# Fitting an antibody to an HMA domain

The surface this antibody Fv covers, on an HMA domain-containing protein from Coriobacteriales, spans strands, helices and neighbouring loops. Every structure and binding effect here is computed rather than measured.

Target: MKYIIKTEGLMCGHCDASVETELLKVAGVTDADADHETQTVEVETSEAVDTNLLAQAVHAAGEKFHALSVTEA

Starting design: VH: QVQLVQSGAEVKKPGSSVKVSCKASGYSINEHVIHWVRQAPGQGLEWMGEIQALFGITDYNQRFKGRVTITADESTSTAYMELSSLRSEDTAVYYCARILSSRSNTLSIWGQGTLVTVSS VL: DIVMTQTPLSLSVTPGQPASISCRSSQSLVDKEGNIFLHWYLQKPGQSPQLLIYEASKRESGVPDRFSGSGSGTDFTLKISRVEAEDVGVYYCMQNFDDPLTFGQGTKLEIK

Computed backbone of the complex, before any changes:
Amino acid sequence: MKYIIKTEGLMCGHCDASVETELLKVAGVTDADADHETQTVEVETSEAVDTNLLAQAVHAAGEKFHALSVTEA
Amino acid sequence: QVQLVQSGAEVKKPGSSVKVSCKASGYSINEHVIHWVRQAPGQGLEWMGEIQALFGITDYNQRFKGRVTITADESTSTAYMELSSLRSEDTAVYYCARILSSRSNTLSIWGQGTLVTVSS
Amino acid sequence: DIVMTQTPLSLSVTPGQPASISCRSSQSLVDKEGNIFLHWYLQKPGQSPQLLIYEASKRESGVPDRFSGSGSGTDFTLKISRVEAEDVGVYYCMQNFDDPLTFGQGTKLEIK
């Protein structure tokens, strides 16, 4: 399955990497590709994942990182 | 035009609670994180907390010791800040604001402020 | 908490003269990519705060070019090259490097 996350607060490649790292900790997540230039994260999963867990993972990566929406693609 | 419009002034007794509303117009409240900031008379600005409305994910300034609760209602595009166990030093103007996000947003929007007066 | 210290706390300026406001933070506001998390707000009498300068030196849309910001690390400066009557109010620096977000005490600018 594929999810698109709109974000706020990602400033650089290190932010992107931190967000990707936290997302990969969520059960079912197989890949994450964060892009601070567009404020989007693409997430691939092996099964349906609770979108609240995806949003929480983004915020866990940094106090100023926020998920604004999560949409199944 | 994008605006944040707050509820009107309130007078409260010590020990009670107040709930201030903040309605976003011209955009969805989900599009940005909403912050709450207060200003006591003749004093500076104090950050209280924030919410990302869609998921209800909040962060609070620990100096309020769990007295502040920030919520949002997507269907009305409205955020709320509730402050409980009011004391006289809670007398302030309360603002909701979109302060600044880094890359995607240079726009800062503040509500008009809500005066809350706490007196016996 | 990151403590933000502004000097002076009050300025009285003849119209047309320059003004300078200092903001010092208790720790660096610059991340390892060089991003600066220091911003300046103006609160005009009876109004909500409005953003003037973000990321230390970038002017918000609609802000006159007589306003400029500079600094890095822990020391930041807001300058007004020629003060006008509409510039009256209280100026705040603010950091969003770490939670809680914190503001300086404010600098009141008056016309004399």

Numbering is sequential along each chain. Binder residues are marked VH or VL; all others are the target's.

## Variant 1

Would VH His32 to Tyr, VL Glu33 to Leu and VL Phe37 to His together favour binding?

Prediction: No, they are very unfavourable. Originally, VL Glu33 rests against Cys12 and hydrogen-bonds to His14, VL Phe37 meets Met11 and Lys64, and VH His32 grazes Leu68. Leucine cannot supply that hydrogen bond, but the variant's pose is too uncertain to interpret.

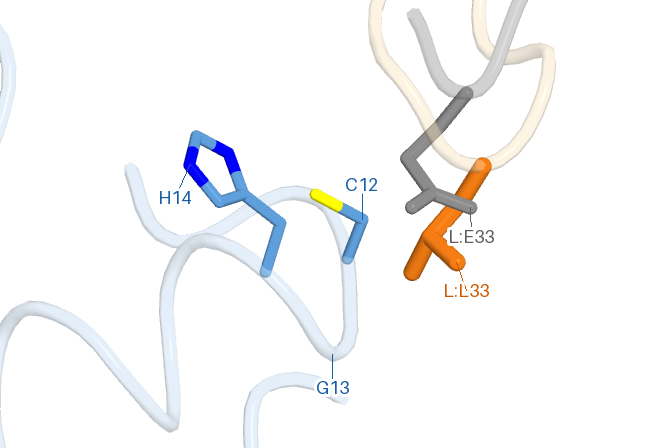
VL Glu33 to Leu near Cys12 and His14, with the old side chain gray, the new orange and the target blue. Here and below, any dashes link polar atoms that lie close in one sampled model; the text follows the consensus of the predictions, so the two can differ.

## Variant 2

VH Glu31 to Ile, VH Ser101 to Arg and VL Glu33 to Ile: good idea or bad?

Prediction: Bad; binding drops sharply, and no reliable pose emerges. Both VH residues had little or no target contact, making the polar VL Glu33 a plausible suspect.

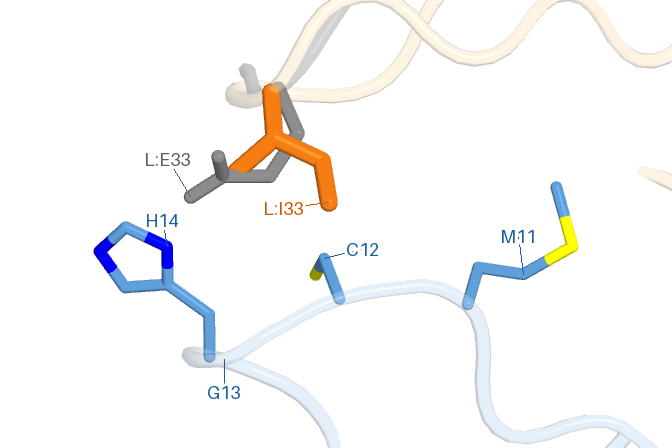
VL Glu33 to Ile near Cys12 and His14, overlaid on the earlier pose.

## Variant 3

True or false: VH His32 to Ile costs some binding.

Prediction: False; binding is retained. Either side chain only brushes Leu68. The edit is not kept.

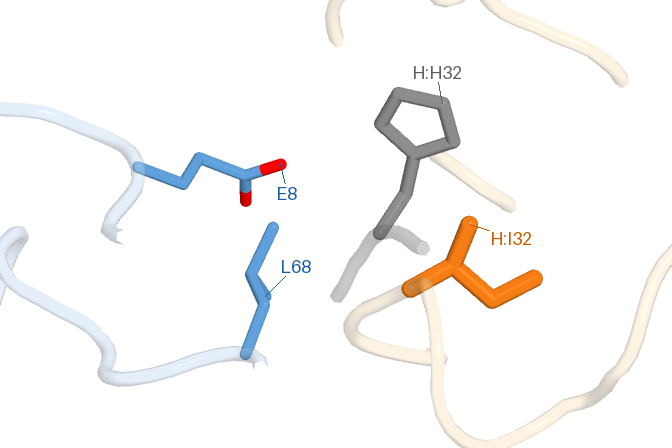
VH His32 to Ile near Glu8 and Leu68.

## Variant 4

What do VH Ile57 to Ser, VH Arg103 to Met and VL Glu33 to Thr do to affinity?

Prediction: They lower it greatly, leaving no dependable pose. VH Ile57 lay against Ala55, Gln56 and His59, and VH Arg103 against Met11. Serine may be too small to cover that helix, and threonine too short to reach His14.

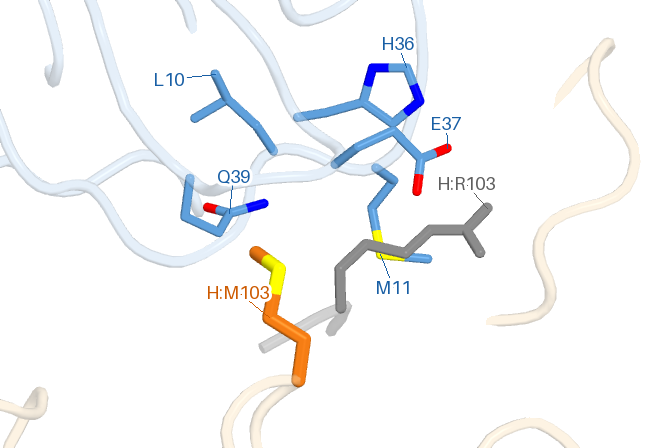
VH Arg103 to Met near Met11 and Glu37, overlaid on the earlier pose.

## Variant 5

Is VH Asn105 to Leu a favourable change?

Prediction: Yes, binding improves. Asparagine had no lasting contact, whereas leucine settles against Gly9, plausibly covering backbone that glycine leaves exposed. Elsewhere, VH Glu31 reaches Ser69, and the VL Phe97 backbone hydrogen-bonds to Lys64. This becomes the working design.

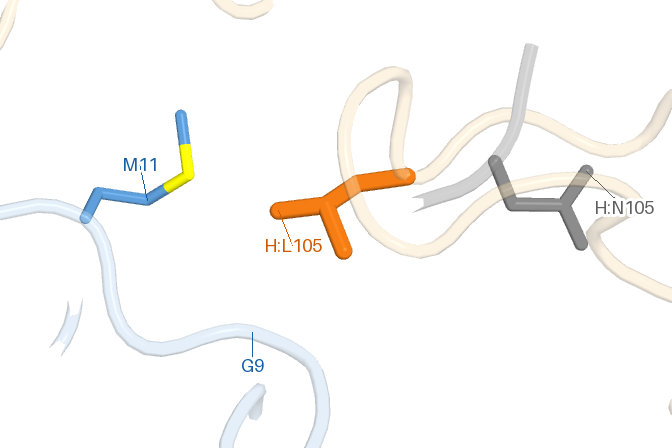
VH Asn105 to Leu near Gly9 and Met11, with the old binder overlaid on the new pose.

## Variant 6

VL Asp99 to Asn: good idea or bad?

Prediction: Neither; binding holds steady. Asparagine removes a negative charge beside Glu63 while preserving the packing and backbone hydrogen bond there. The working design stands.

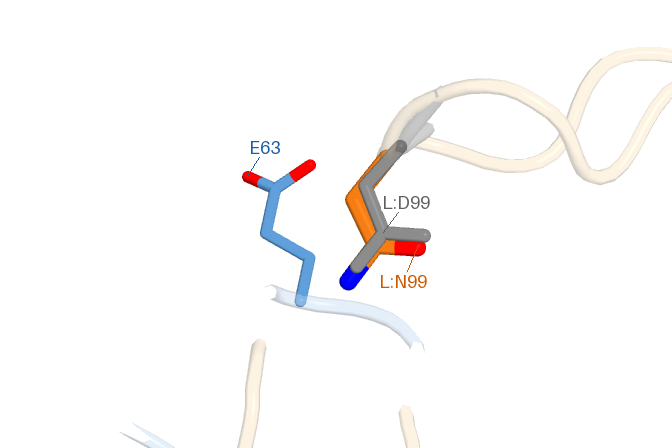
VL Asp99 to Asn near Glu63.

## Variant 7

True or false: VH Ser102 to Pro with VL Phe37 to Tyr weakens binding.

Prediction: False; binding stays about level. Proline keeps serine's contact with Glu8 and adds a backbone-to-backbone hydrogen bond with Gly9. Tyrosine keeps Lys64 but loses Met11, so a gain and a loss may cancel. The pair is set aside.

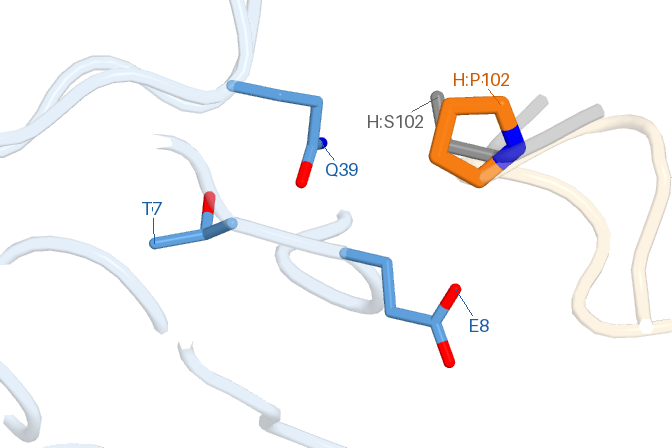
VH Ser102 to Pro near Thr7, Glu8 and Gln39.

## Variant 8

How do VH Ile99 to Val, VH Ser102 to Pro and VL Asp98 to Gln affect affinity?

Prediction: They raise it greatly. Valine, like isoleucine, only skims Glu8. Proline again brings the Gly9 backbone bond, perhaps by stiffening its loop. Neutral glutamine scarcely meets Glu63 but probably relieves the aspartate's repulsion. No single edit can take the credit, and all three join the working design.

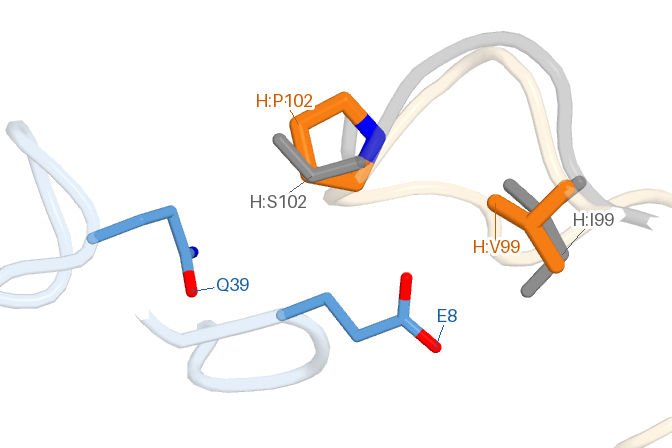
VH Ser102 to Pro and VH Ile99 to Val near Glu8 and Gln39.

## Variant 9

Would VL Phe97 to Asp with VL Asp99 to Asn be favourable?

Prediction: Yes, affinity rises. VL Asp97 keeps the backbone bond to Lys64 and adds a salt bridge, while VL Asn99 holds Glu63 without a like charge. VH Glu50 also gains packing against His66. Since the asparagine alone was neutral earlier, the salt bridge is the likelier cause. Both edits are carried forward.

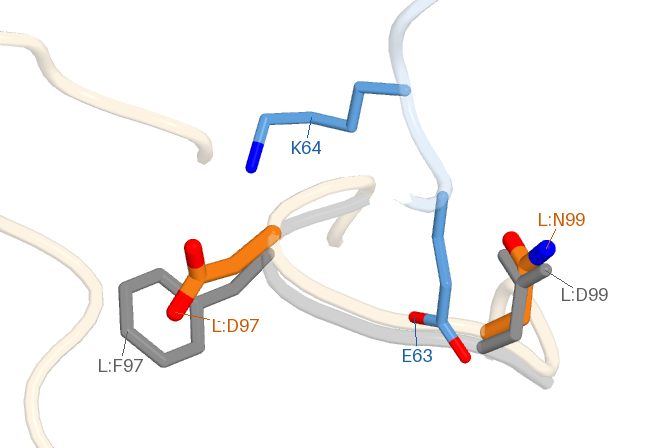
VL Asp99 to Asn and VL Phe97 to Asp near Glu63 and Lys64.

## Variant 10

VH Ser108 to Ala: good idea or bad?

Prediction: Bad; binding falls steeply. Neither residue steadily touches the target, so direct contacts do not explain this. Elsewhere, packing shifts and VH Gln52 loses its hydrogen bond to the Ala67 backbone, suggesting an indirect effect. Serine stays.

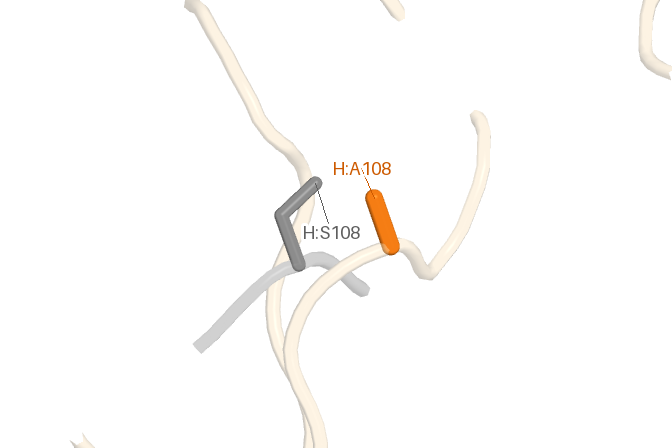
VH Ser108 to Ala, with no target residue close enough to draw.

## Variant 11

True or false: VH Gln52 to Ala with VH Ala53 to Val sacrifices binding.

Prediction: False; binding is roughly unchanged. Alanine gives up glutamine's His66 packing and Ala67 hydrogen bond, while VH position 53 stays clear of the target. The contacts do not explain this tolerance. Neither edit is kept.

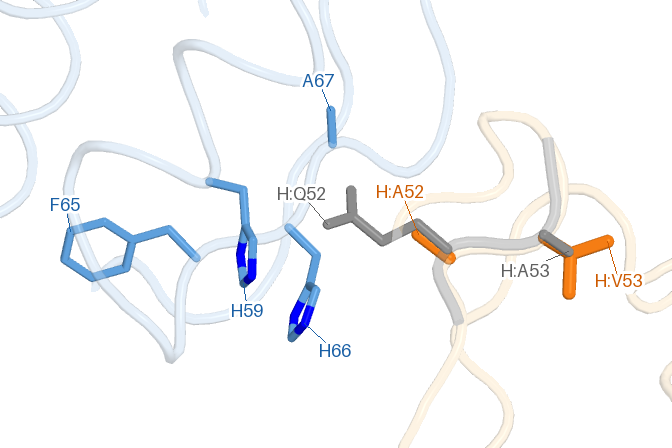
VH Gln52 to Ala and VH Ala53 to Val near His66 and Ala67.

## Variant 12

What do VH Gln52 to Pro and VL Asn99 to Asp do to affinity?

Prediction: They lower it sharply. Proline still meets His66 but loses the Ala67 bond, and aspartate restores a like charge beside Glu63. Both effects were tolerated before, so proline may also strain its loop. The working design stands.

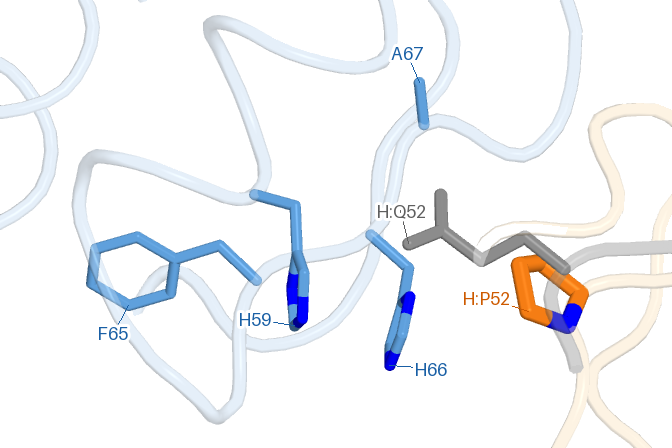
VH Gln52 to Pro near His66 and Ala67.

## Variant 13

Is VH Gln52 to Ala with VL Phe37 to Tyr favourable?

Prediction: No, strongly unfavourable. Alanine retains His66 but loses the Ala67 bond, and tyrosine this time keeps Met11 but loses Lys64. Each edit appeared in a neutral variant; weakening both patches together may be too much. Both are dropped.

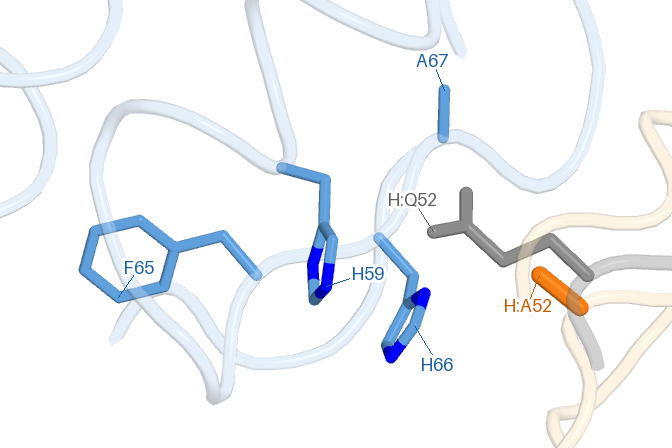
VH Gln52 to Ala near His66 and Ala67.

## Variant 14

VH Glu31 to Asn, VL Asp97 to Phe and VL Asn99 to Asp: good idea or bad?

Prediction: Bad; much binding is lost. Contact with Ser69 fades, the Lys64 salt bridge disappears, and negative charge returns beside Glu63. Poorer charge matching probably contributes, and none of the edits is kept.

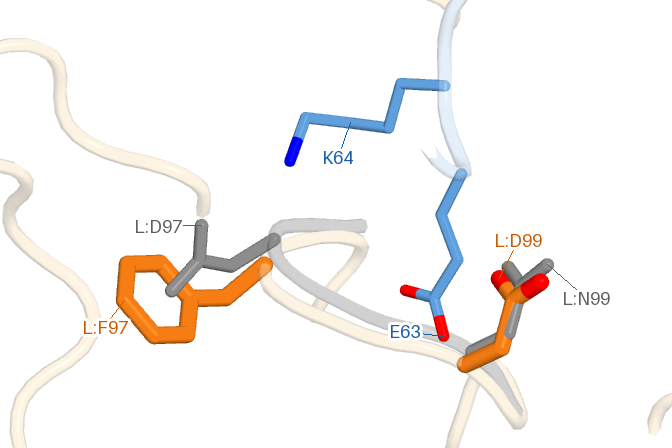
VL Asn99 to Asp and VL Asp97 to Phe near Glu63 and Lys64.

## Variant 15

True or false: VL Asn96 to Thr with VL Leu101 to Asp costs binding.

Prediction: False; binding holds. Previously marginal at most, both positions engage Lys64, threonine through a backbone hydrogen bond and aspartate through a salt bridge. However, VL Asp97 and VL Phe37 lose that lysine, suggesting an even trade. The working design is unchanged.

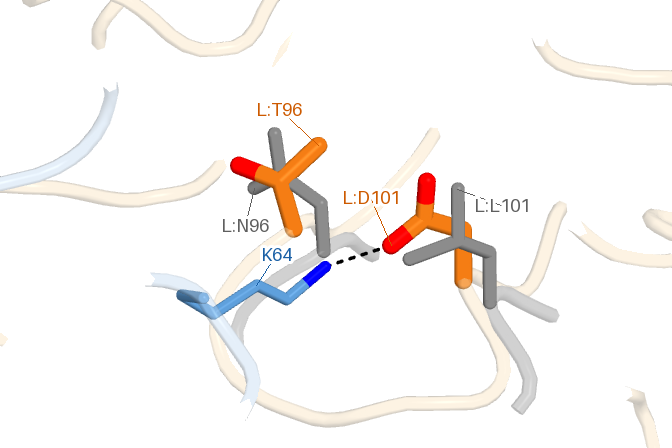
VL Asn96 to Thr and VL Leu101 to Asp near Lys64.

## What this target wants

Variant 9 is the best design, predicted to bind far better than the start. It carries VH Val99, VH Pro102, VH Leu105, VL Asp97, VL Gln98 and VL Asn99.

Final design: VH: QVQLVQSGAEVKKPGSSVKVSCKASGYSINEHVIHWVRQAPGQGLEWMGEIQALFGITDYNQRFKGRVTITADESTSTAYMELSSLRSEDTAVYYCARVLSPRSLTLSIWGQGTLVTVSS VL: DIVMTQTPLSLSVTPGQPASISCRSSQSLVDKEGNIFLHWYLQKPGQSPQLLIYEASKRESGVPDRFSGSGSGTDFTLKISRVEAEDVGVYYCMQNDQNPLTFGQGTKLEIK

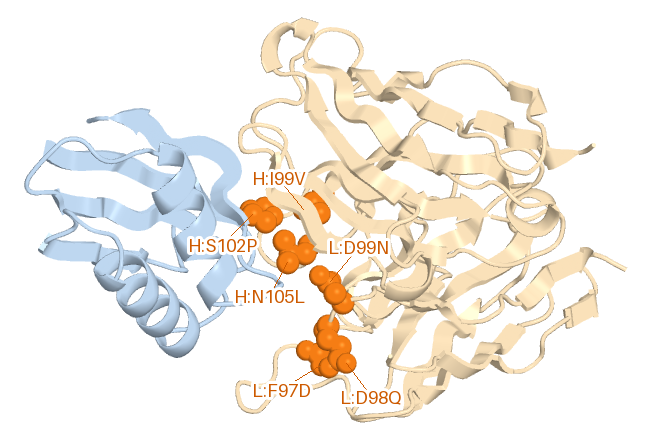
The final complex, with the target pale blue, the binder pale orange and changed side chains as orange spheres.

The predictions favour nonpolar cover around Glu8 and Gly9, supplied by VH Leu105 and VH Pro102. At Glu63 and Lys64 they favour matched charges: neutral amides at VL positions 98 and 99, and an acid such as VL Asp97 for the lysine. A second acid there brings no apparent gain.

The rest of the modelled interface uses hydrophobic VH Phe55 and VH Ile57 against the helix around Ala55, and aromatic VL Phe37 and long VH Arg103 against Met11. The acids VH Glu50, VH Asp59 and VL Glu33 hydrogen-bond to His66, His59 and His14, respectively.

The predictions discourage alanine in place of VH Ser108, despite its lack of contact. They also caution against replacing VL Glu33, putting proline at VH position 52, or pairing VH Ala52 with VL Tyr37, though these warnings rest on combined edits.